Researcher: The target is a dystroglycan-type cadherin-like domain-containing protein from Massilia, possibly just one domain of it, and the site spans several strands and loops. The binder is a nanobody.

Target sequence: MSLGTFTKQPIEKLDYDVLYDDWLTPGDGLGVVKVTIDKPGLTSPRQNVSSSALKVWIAGGTDGVTYKVTVTAETDDGRIKQDEFKIKVKEY

Starting nanobody: EVQLVESGGGLVQPGRSLTLSCAASGFTGRFDTWGWYRQAPGKQRELVAAIFEDDIDYADSVKGRFTISRDNAKNSIYLQMNSLRPEDTALYYCAAYSKSSAQDYWGQGTQVTVSS

Co-folded model of the target and the binder:
């Protein structure tokens, strides 16, 4: 699922929230999360995982490049959901 | 310690070809995401080519002339540069992203100069 396109400057380090409340069933919670990025130059230096939400920190990027960030979440019950968002890096 | 090392740069005449190589060492896994960037004097760094799993992306200025390829057994990527132009003159950097460490790795760069 595409969660949208966001813009950041190369120097900025920003956090992006992914919410799973509407998808999770009662008694289940987030477990393992993996972040993949389709081009080098952008990083995810930190992820904060709670039972129903993920905070993905995004840093870096090269001016003029658009990156696709894919988040794959596996729950404690073994359900898997994949979401993506784009980061358009632009120096102002 | 992970290191990316580029090689294959040099001085060539317009219309000629070069092959750049980049080898990773000190990494026990494999990179699924690799790329070549370049930076010309007085210009900003730009993406030249990227490979992610089986997907390849090229800058418009190099499409049809440059080809990125990967050798997973050697933990390496290559850039075949054909029909070189003076505008391709730049320092070329290899880069890779590791999903296991969530980090980028960069090489030191290799100089390509296209001149009469």
């Amino acid at each position: 699922m595409s969660l949208g396109t966001f813009t950041k400057q190369p120097i900025e380090k920003l956090d992006y929230d992914v919410l799973y409340d509407d998808w999770l069933t009662p008694g289940d919670g987030l477990g393992v999360v993996k972040v993949t990025i389709d081009k080098p130059g952008l990083t995810s230096p930190r992820q904060n995982v709670s039972s129903s939400a993920l905070k993905v920190w995004i840093a870096g990027g090269t001016d003029g490049v658009t990156y696709k960030v894919t988040v794959t979440a596996e729950t404690d019950d073994g359900r898997i959901k994949q979401d993506e968002f784009k980061i358009k890096v632009k120096e102002y | 310690e992970v290191q990316l090392v580029e090689s294959g740069g040099g001085l060539v005449q317009p219309g000629r070809s070069l092959t750049l190589s980049c080898a990773a060492s000190g990494f026990t896994g494999r990179f699924d995401t690799w790329g070549w960037y370049r930076q010309a004097p007085g210009k900003q760094r730009e993406l030249v080519a990227a490979i992610f799993e089986d997907d390849i992306d090229y800058a418009d200025s190099v499409k049809g002339r440059f080809t990125i390829s990967r050798d997973n057994a050697k933990n390496s990527i290559y850039l075949q540069m054909n029909s070189l132009r003076p505008e391709d003159t730049a320092l070329y950097y290899c880069a890779a992203y590791s999903k296991s460490s969530a980090q980028d790795y960069w090489g030191q760069g290799t100089q390509v100069t296209v001149s009469s």

How do they meet?

Modeller: Every structure and every statement about binding here comes from computation, not from experiment. Numbering runs sequentially along each chain, with no antibody scheme.

The site centers on the target loop from Asp38 to Pro45 and the preceding strand, Lys34 to Ile37. Binder Thr33, Tyr37, Ala95 and Asp104 surround target Pro40, while binder Leu47, Ala50 and Asp57 meet target Lys39. Each variant is compared with the parent sequence, meaning the best design so far.

Researcher: In the binder's CDR3, Asp104 lies against target Pro40, Gly41 and Thr43 and hydrogen-bonds to the backbone of Gly41 and Leu42. What does D104L do?

Modeller: It is predicted to impair binding severely, leaving no reliable placement for the nanobody. Leucine's side chain cannot make those hydrogen bonds, which probably help anchor this parent sequence.

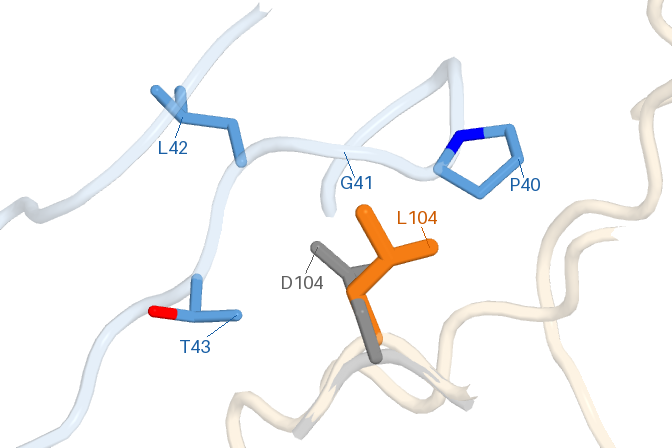
D104L is overlaid on the parent pose near target Pro40 to Thr43, with the old side chain gray, the new one orange and target residues blue. The close-ups each come from a single predicted structure, whose polar contacts are dashed; the description keeps to bonds found in a majority of the models.

Researcher: Binder Ala95 rests on target Pro40, and Ala96 only grazes it. How does A95L with A96M fare?

Modeller: The calculation strongly disfavors the pair and finds no dependable binding arrangement. Larger side chains may crowd the space around the proline, though neither substitution can be blamed alone.

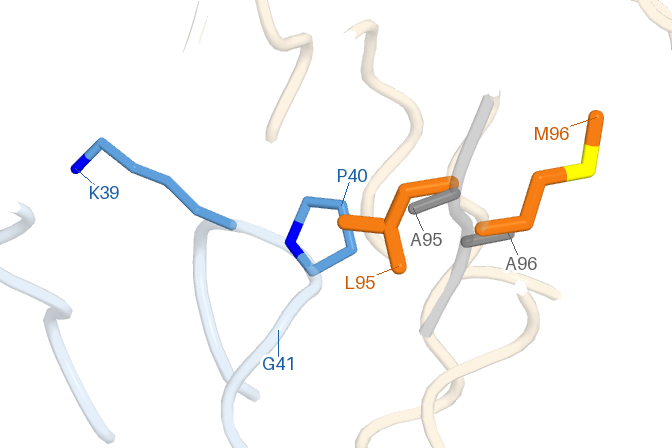
A95L and A96M are overlaid on the parent pose beside target Lys39, Pro40 and Gly41.

Researcher: What about W34Y with Y97R? Trp34 in CDR1 hardly reaches target Pro40, while Tyr97 in CDR3 contacts target Thr36 and Ile37 and hydrogen-bonds to the Val35 backbone.

Modeller: Predicted binding is essentially unchanged, so the parent sequence stays. Tyr34 remains marginal, and Arg97 bonds to the target backbone at Ile37, Lys39 and Leu42. However, binder Thr33 and Tyr37 lose their hydrogen bonds to target Ile37 and Tyr67, respectively, so gains and losses may cancel.

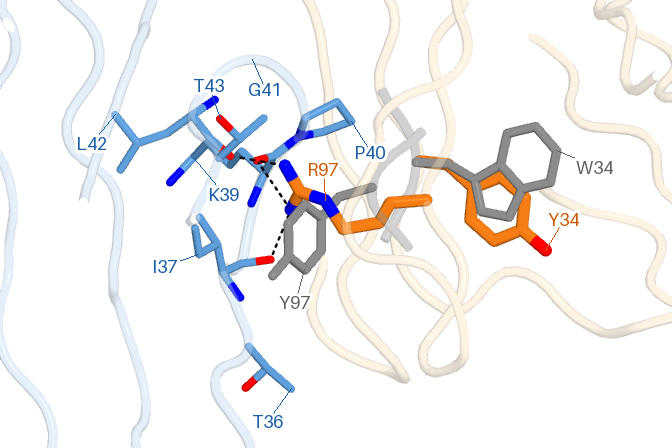
Y97R and W34Y are shown with target residues including Ile37, Lys39, Pro40 and Leu42.

Researcher: Another variant pairs W34Q, at that marginal tryptophan, with A102Q in CDR3, where the alanine touches target Ser44. What happens?

Modeller: It is less likely to bind, by the model. Gln102 gains a hydrogen bond to target Gln47, and Gln34 still only brushes Pro40. Position 34 usually faces a nanobody's core, so losing the aromatic ring might weaken support for CDR1, but the two effects are not separated here.

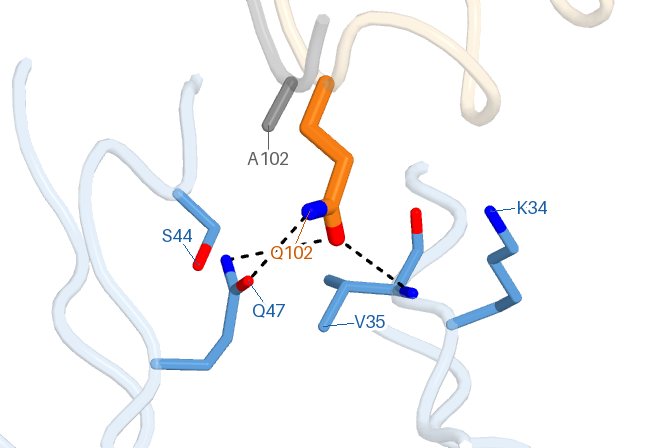
A102Q is shown with target Lys34, Val35, Ser44 and Gln47.

Researcher: Thr33 in CDR1 hydrogen-bonds to the backbone of target Ile37 and sits against Asp38, Lys39 and Pro40. What comes of T33R?

Modeller: It is predicted to destabilize the complex greatly, and no trustworthy structure emerges. Arginine could in principle pair with Asp38, but it is probably too long for a spot so close to the target backbone.

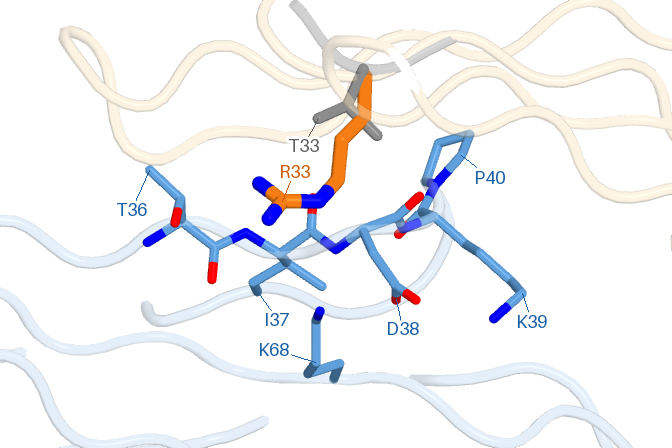
T33R is overlaid on the parent pose near target Thr36 to Pro40 and Lys68.

Researcher: And T33V, which replaces that threonine's hydroxyl with a methyl group?

Modeller: The calculation disfavors it. Val33 still touches target Lys39 and Pro40, but the bond to Ile37 disappears, and binder Tyr97 loses its hold on the target strand. Since valine has nearly the same shape, the hydroxyl itself seems to matter.

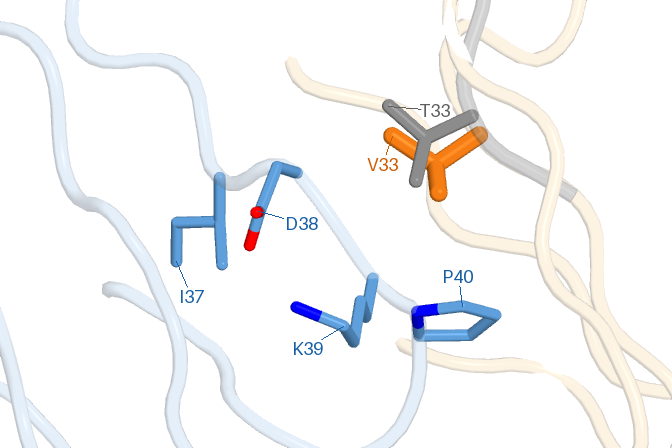
T33V is shown with target Ile37 to Pro40.

Researcher: Gly35, also in CDR1, makes only glancing contact with target Pro40. How is G35R judged?

Modeller: By the model, this variant is far less likely to bind, and it has no credible docked position. The room left by glycine is probably too small for arginine; little contact need not mean free space.

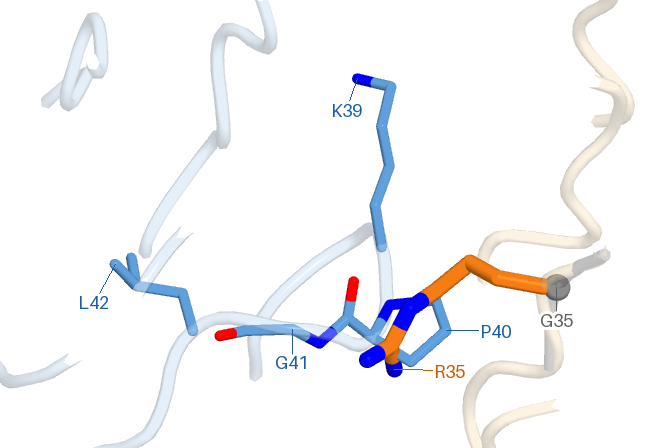
G35R is overlaid on the parent pose beside target Lys39 to Leu42.

Researcher: Ala50 in CDR2 lies against target Lys39, and binder Ala96 skims Pro40. What do A50Y and A96V do together?

Modeller: They are predicted to impair binding greatly, with no interface certain enough to describe. Tyrosine might displace target Lys39 from its salt bridge with binder Asp57, although the valine could also contribute.

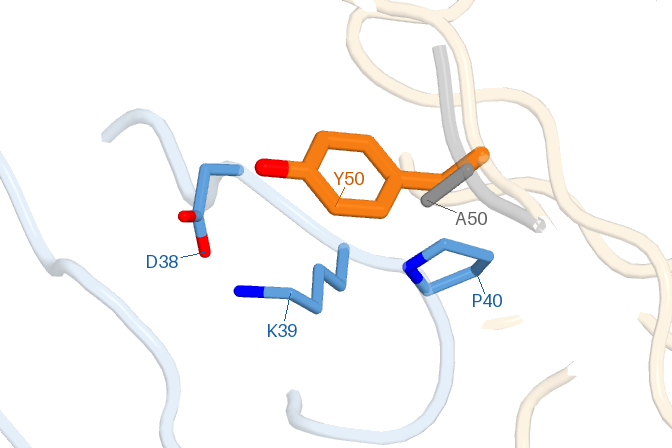
A50Y is overlaid on the parent pose near target Asp38, Lys39 and Pro40.

Researcher: Back at binder Thr33, with its bond to target Ile37, what does T33M give?

Modeller: A large predicted destabilization of the complex, without a reliable pose. Methionine lacks the hydroxyl and is longer, so it probably adds crowding to the loss seen with valine.

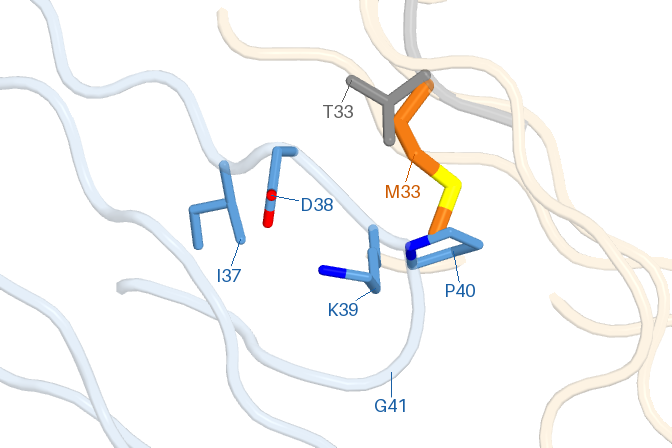
T33M is overlaid on the parent pose beside target Ile37 to Gly41.

Researcher: Suppose A96M is combined with D104L, changing the alanine that grazes target Pro40 and the aspartate bonded to Gly41 and Leu42.

Modeller: That combination is heavily disfavored by the calculation, which cannot place the binder with confidence. D104L alone does the same in this parent sequence, and methionine offers no apparent rescue.

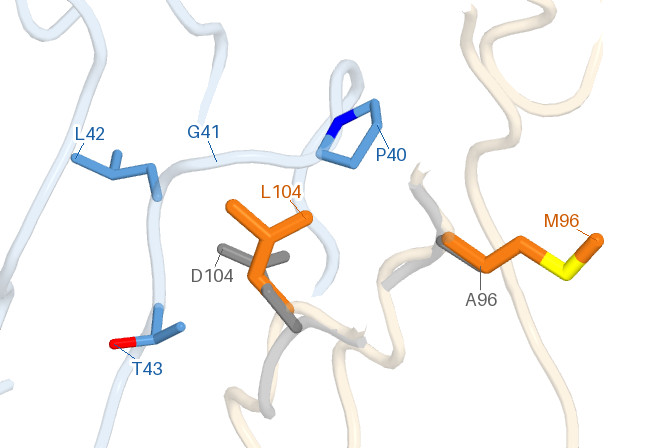
D104L and A96M are overlaid on the parent pose near target Pro40 to Thr43.

Researcher: And G35R with D104L, replacing the glycine near target Pro40 and that same loop-bonding aspartate?

Modeller: Binding is much less likely, by the model, and again the pose is unresolved. Each substitution is harmful alone in this background, and neither appears to compensate for the other.

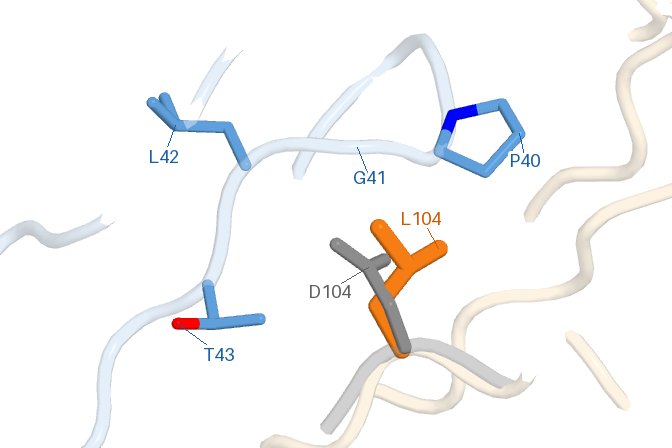
D104L from this double variant is overlaid on the parent pose beside target Pro40 to Thr43.

Researcher: Phe52 in CDR2 covers target Thr36 and Asp38, while binder Ala95 meets Pro40. What follows from F52L with A95T?

Modeller: The pair is predicted to destabilize the complex severely, and no convincing arrangement remains. The cause could be losing the flat ring, adding a branched side chain beside the proline, or both.

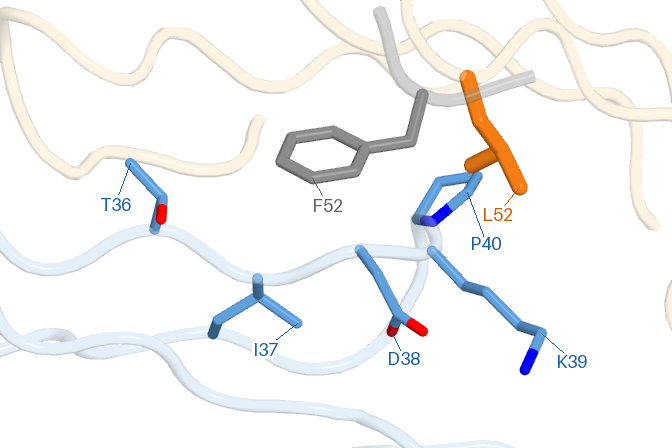
F52L is shown with target Thr36 to Pro40.

Researcher: What does W34M do alone, given that the binder's tryptophan scarcely contacts target Pro40?

Modeller: It is predicted to impair binding. Methionine touches Pro40 just as faintly, so the contacts do not explain this. A structural role for an aromatic ring would fit the tyrosine, glutamine and methionine variants alike.

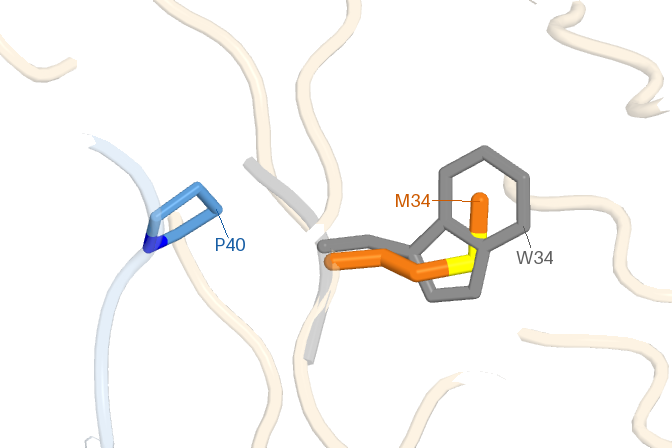
W34M is shown with target Pro40.

Researcher: Consider F52Y with K99S. Binder Phe52 lies on target Thr36 and Asp38, and Lys99 in CDR3 also touches Thr36.

Modeller: The calculation favors this variant, and it becomes the parent sequence. Tyr52 keeps the ring's contacts and adds a hydrogen bond to Thr36. Ser99 touches target Lys34, which forms a new salt bridge with binder Asp32, while binder Thr33 slips off Pro40.

The added hydroxyl may help, as may removing a positive charge near Lys34, but neither substitution can take sole credit.

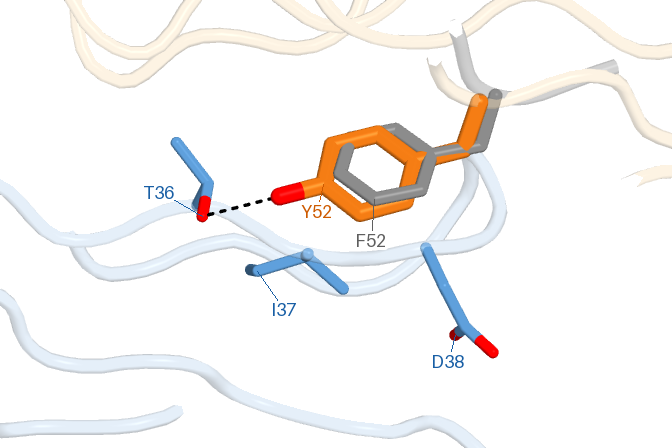
F52Y is shown with target Thr36, Ile37 and Asp38.

Researcher: Binder Thr33 now contacts target Asp38 and Lys39 and still bonds to the Ile37 backbone. What about T33P?

Modeller: It is predicted to impair binding sharply. Pro33 touches everything from Ile37 to Pro40 but makes no hydrogen bond. The salt bridge from binder Asp32 is lost, and binder Tyr37 loses both its packing against Pro40 and its bond to target Tyr67. Proline removes the hydroxyl and may also bend CDR1.

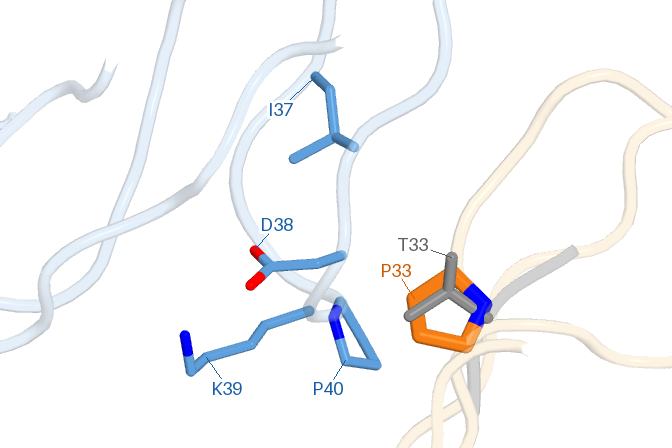
T33P is shown with target Ile37 to Pro40.

Researcher: How does T33H do in place of that same backbone-bonding threonine?

Modeller: The model makes it far less likely to bind and settles on no dependable pose. Histidine can form hydrogen bonds, but its ring probably cannot fit where the small hydroxyl does.

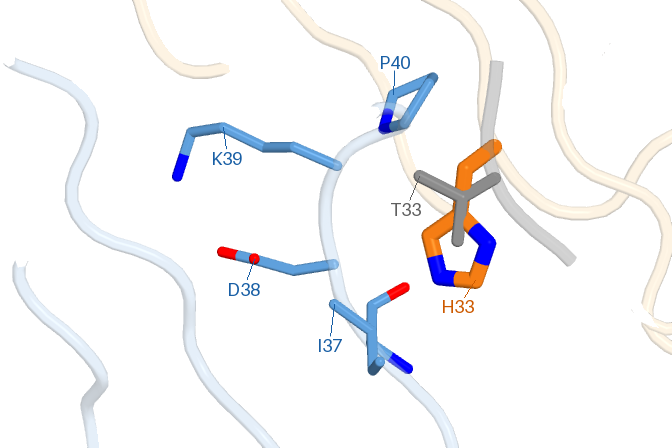
T33H is shown beside target Ile37, Asp38, Lys39 and Pro40.

Researcher: In this parent sequence, binder Ala102 only brushes target Thr43 and Ser44. What is the effect of A102R?

Modeller: It is predicted to improve binding and is carried forward. Arg102 reaches target Pro45. Binder Tyr97 shifts from target Val35 and Thr36 toward Thr43, and binder Asp104 leaves Pro40. No new salt bridge appears, so the benefit may come from arginine's reach and a resettling of CDR3.

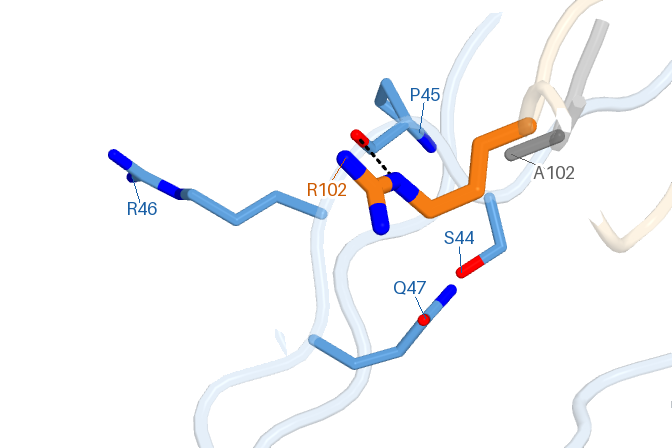
A102R is shown with target Ser44, Pro45, Arg46 and Gln47.

Researcher: Binder Tyr52 hydrogen-bonds to target Thr36 and lies over it and Asp38. What does Y52H change?

Modeller: The variant is about as likely to bind, by the model, so tyrosine stays. His52 keeps both packing contacts without the hydrogen bond, suggesting that a flat ring matters more here than that bond.

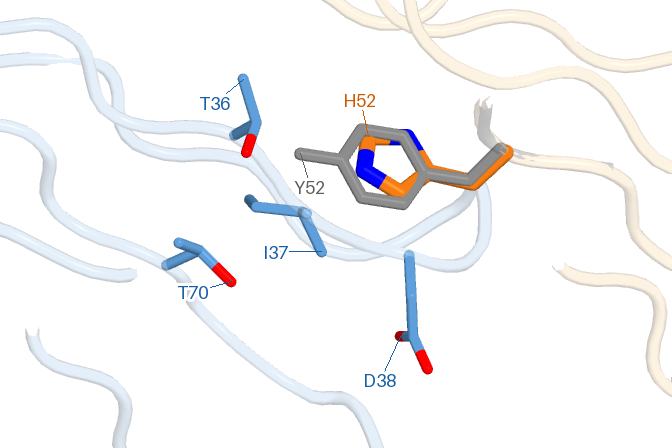
Y52H is shown with target Thr36, Ile37, Asp38 and Thr70.

Researcher: What about D104L in the current parent sequence, where binder Asp104 contacts target Thr43?

Modeller: Here it is predicted to stabilize the complex, and it is kept. Leu104 sits against target Pro40, Gly41 and Thr43, and binder Thr33 regains Pro40. Binder Ser99 moves from target Lys34 to Thr36, and the Asp32 salt bridge disappears.

In the starting design, this substitution removes hydrogen bonds to the target backbone and is strongly disfavored. In this background the aspartate no longer makes those bonds, so leucine probably adds nonpolar contact at little cost.

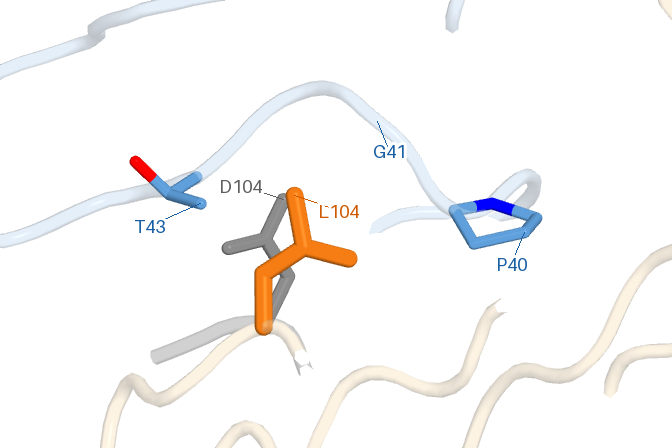
D104L is shown with target Pro40, Gly41 and Thr43.

Researcher: Which design is best overall?

Modeller: The one carrying F52Y, K99S, A102R and D104L. By the model, it is far more likely to bind than the starting nanobody, and its interface is predicted with confidence.

Final sequence: EVQLVESGGGLVQPGRSLTLSCAASGFTGRFDTWGWYRQAPGKQRELVAAIYEDDIDYADSVKGRFTISRDNAKNSIYLQMNSLRPEDTALYYCAAYSSSSRQLYWGQGTQVTVSS

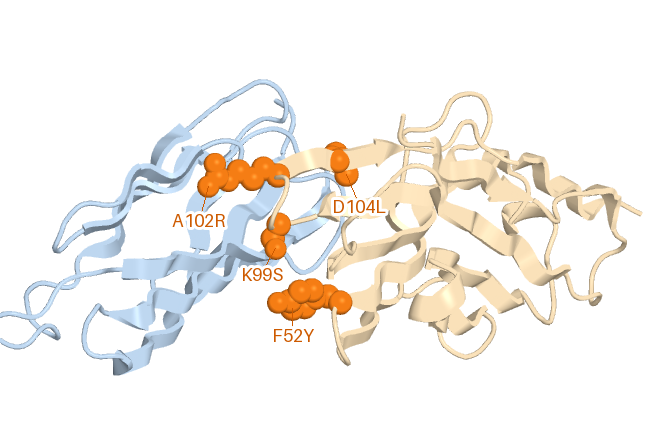
The whole final complex is shown with the target pale blue, the binder pale orange and side chains that differ from the start as orange spheres.

Researcher: So what does this target want from a binder?

Modeller: The predictions favor a close fit around target Lys39 and Pro40. Binder Thr33 supplies a small hydroxyl for the Ile37 backbone, and every replacement tried is disfavored. Framework Tyr37 bonds to the Pro40 backbone and target Tyr67, while binder Leu47 flanks Lys39 and Asp57 pairs with its charge, though these three are never varied.

Around that center, the predictions favor an aromatic ring at binder position 52 over target Thr36 and Asp38, accompanied by a small serine at 99. Binder Tyr97 ends up against target Ile37 and Thr43, bonded to the Ser44 backbone, and the long Arg102 reaches Pro45 and bonds to Gln47. Position 104 suits aspartate while it bonds to the loop backbone, and leucine once those bonds are gone.

The calculations argue for keeping binder position 34 aromatic and against enlarging Gly35, Ala50, Ala95 or Ala96, although the evidence for those alanines comes only from paired substitutions.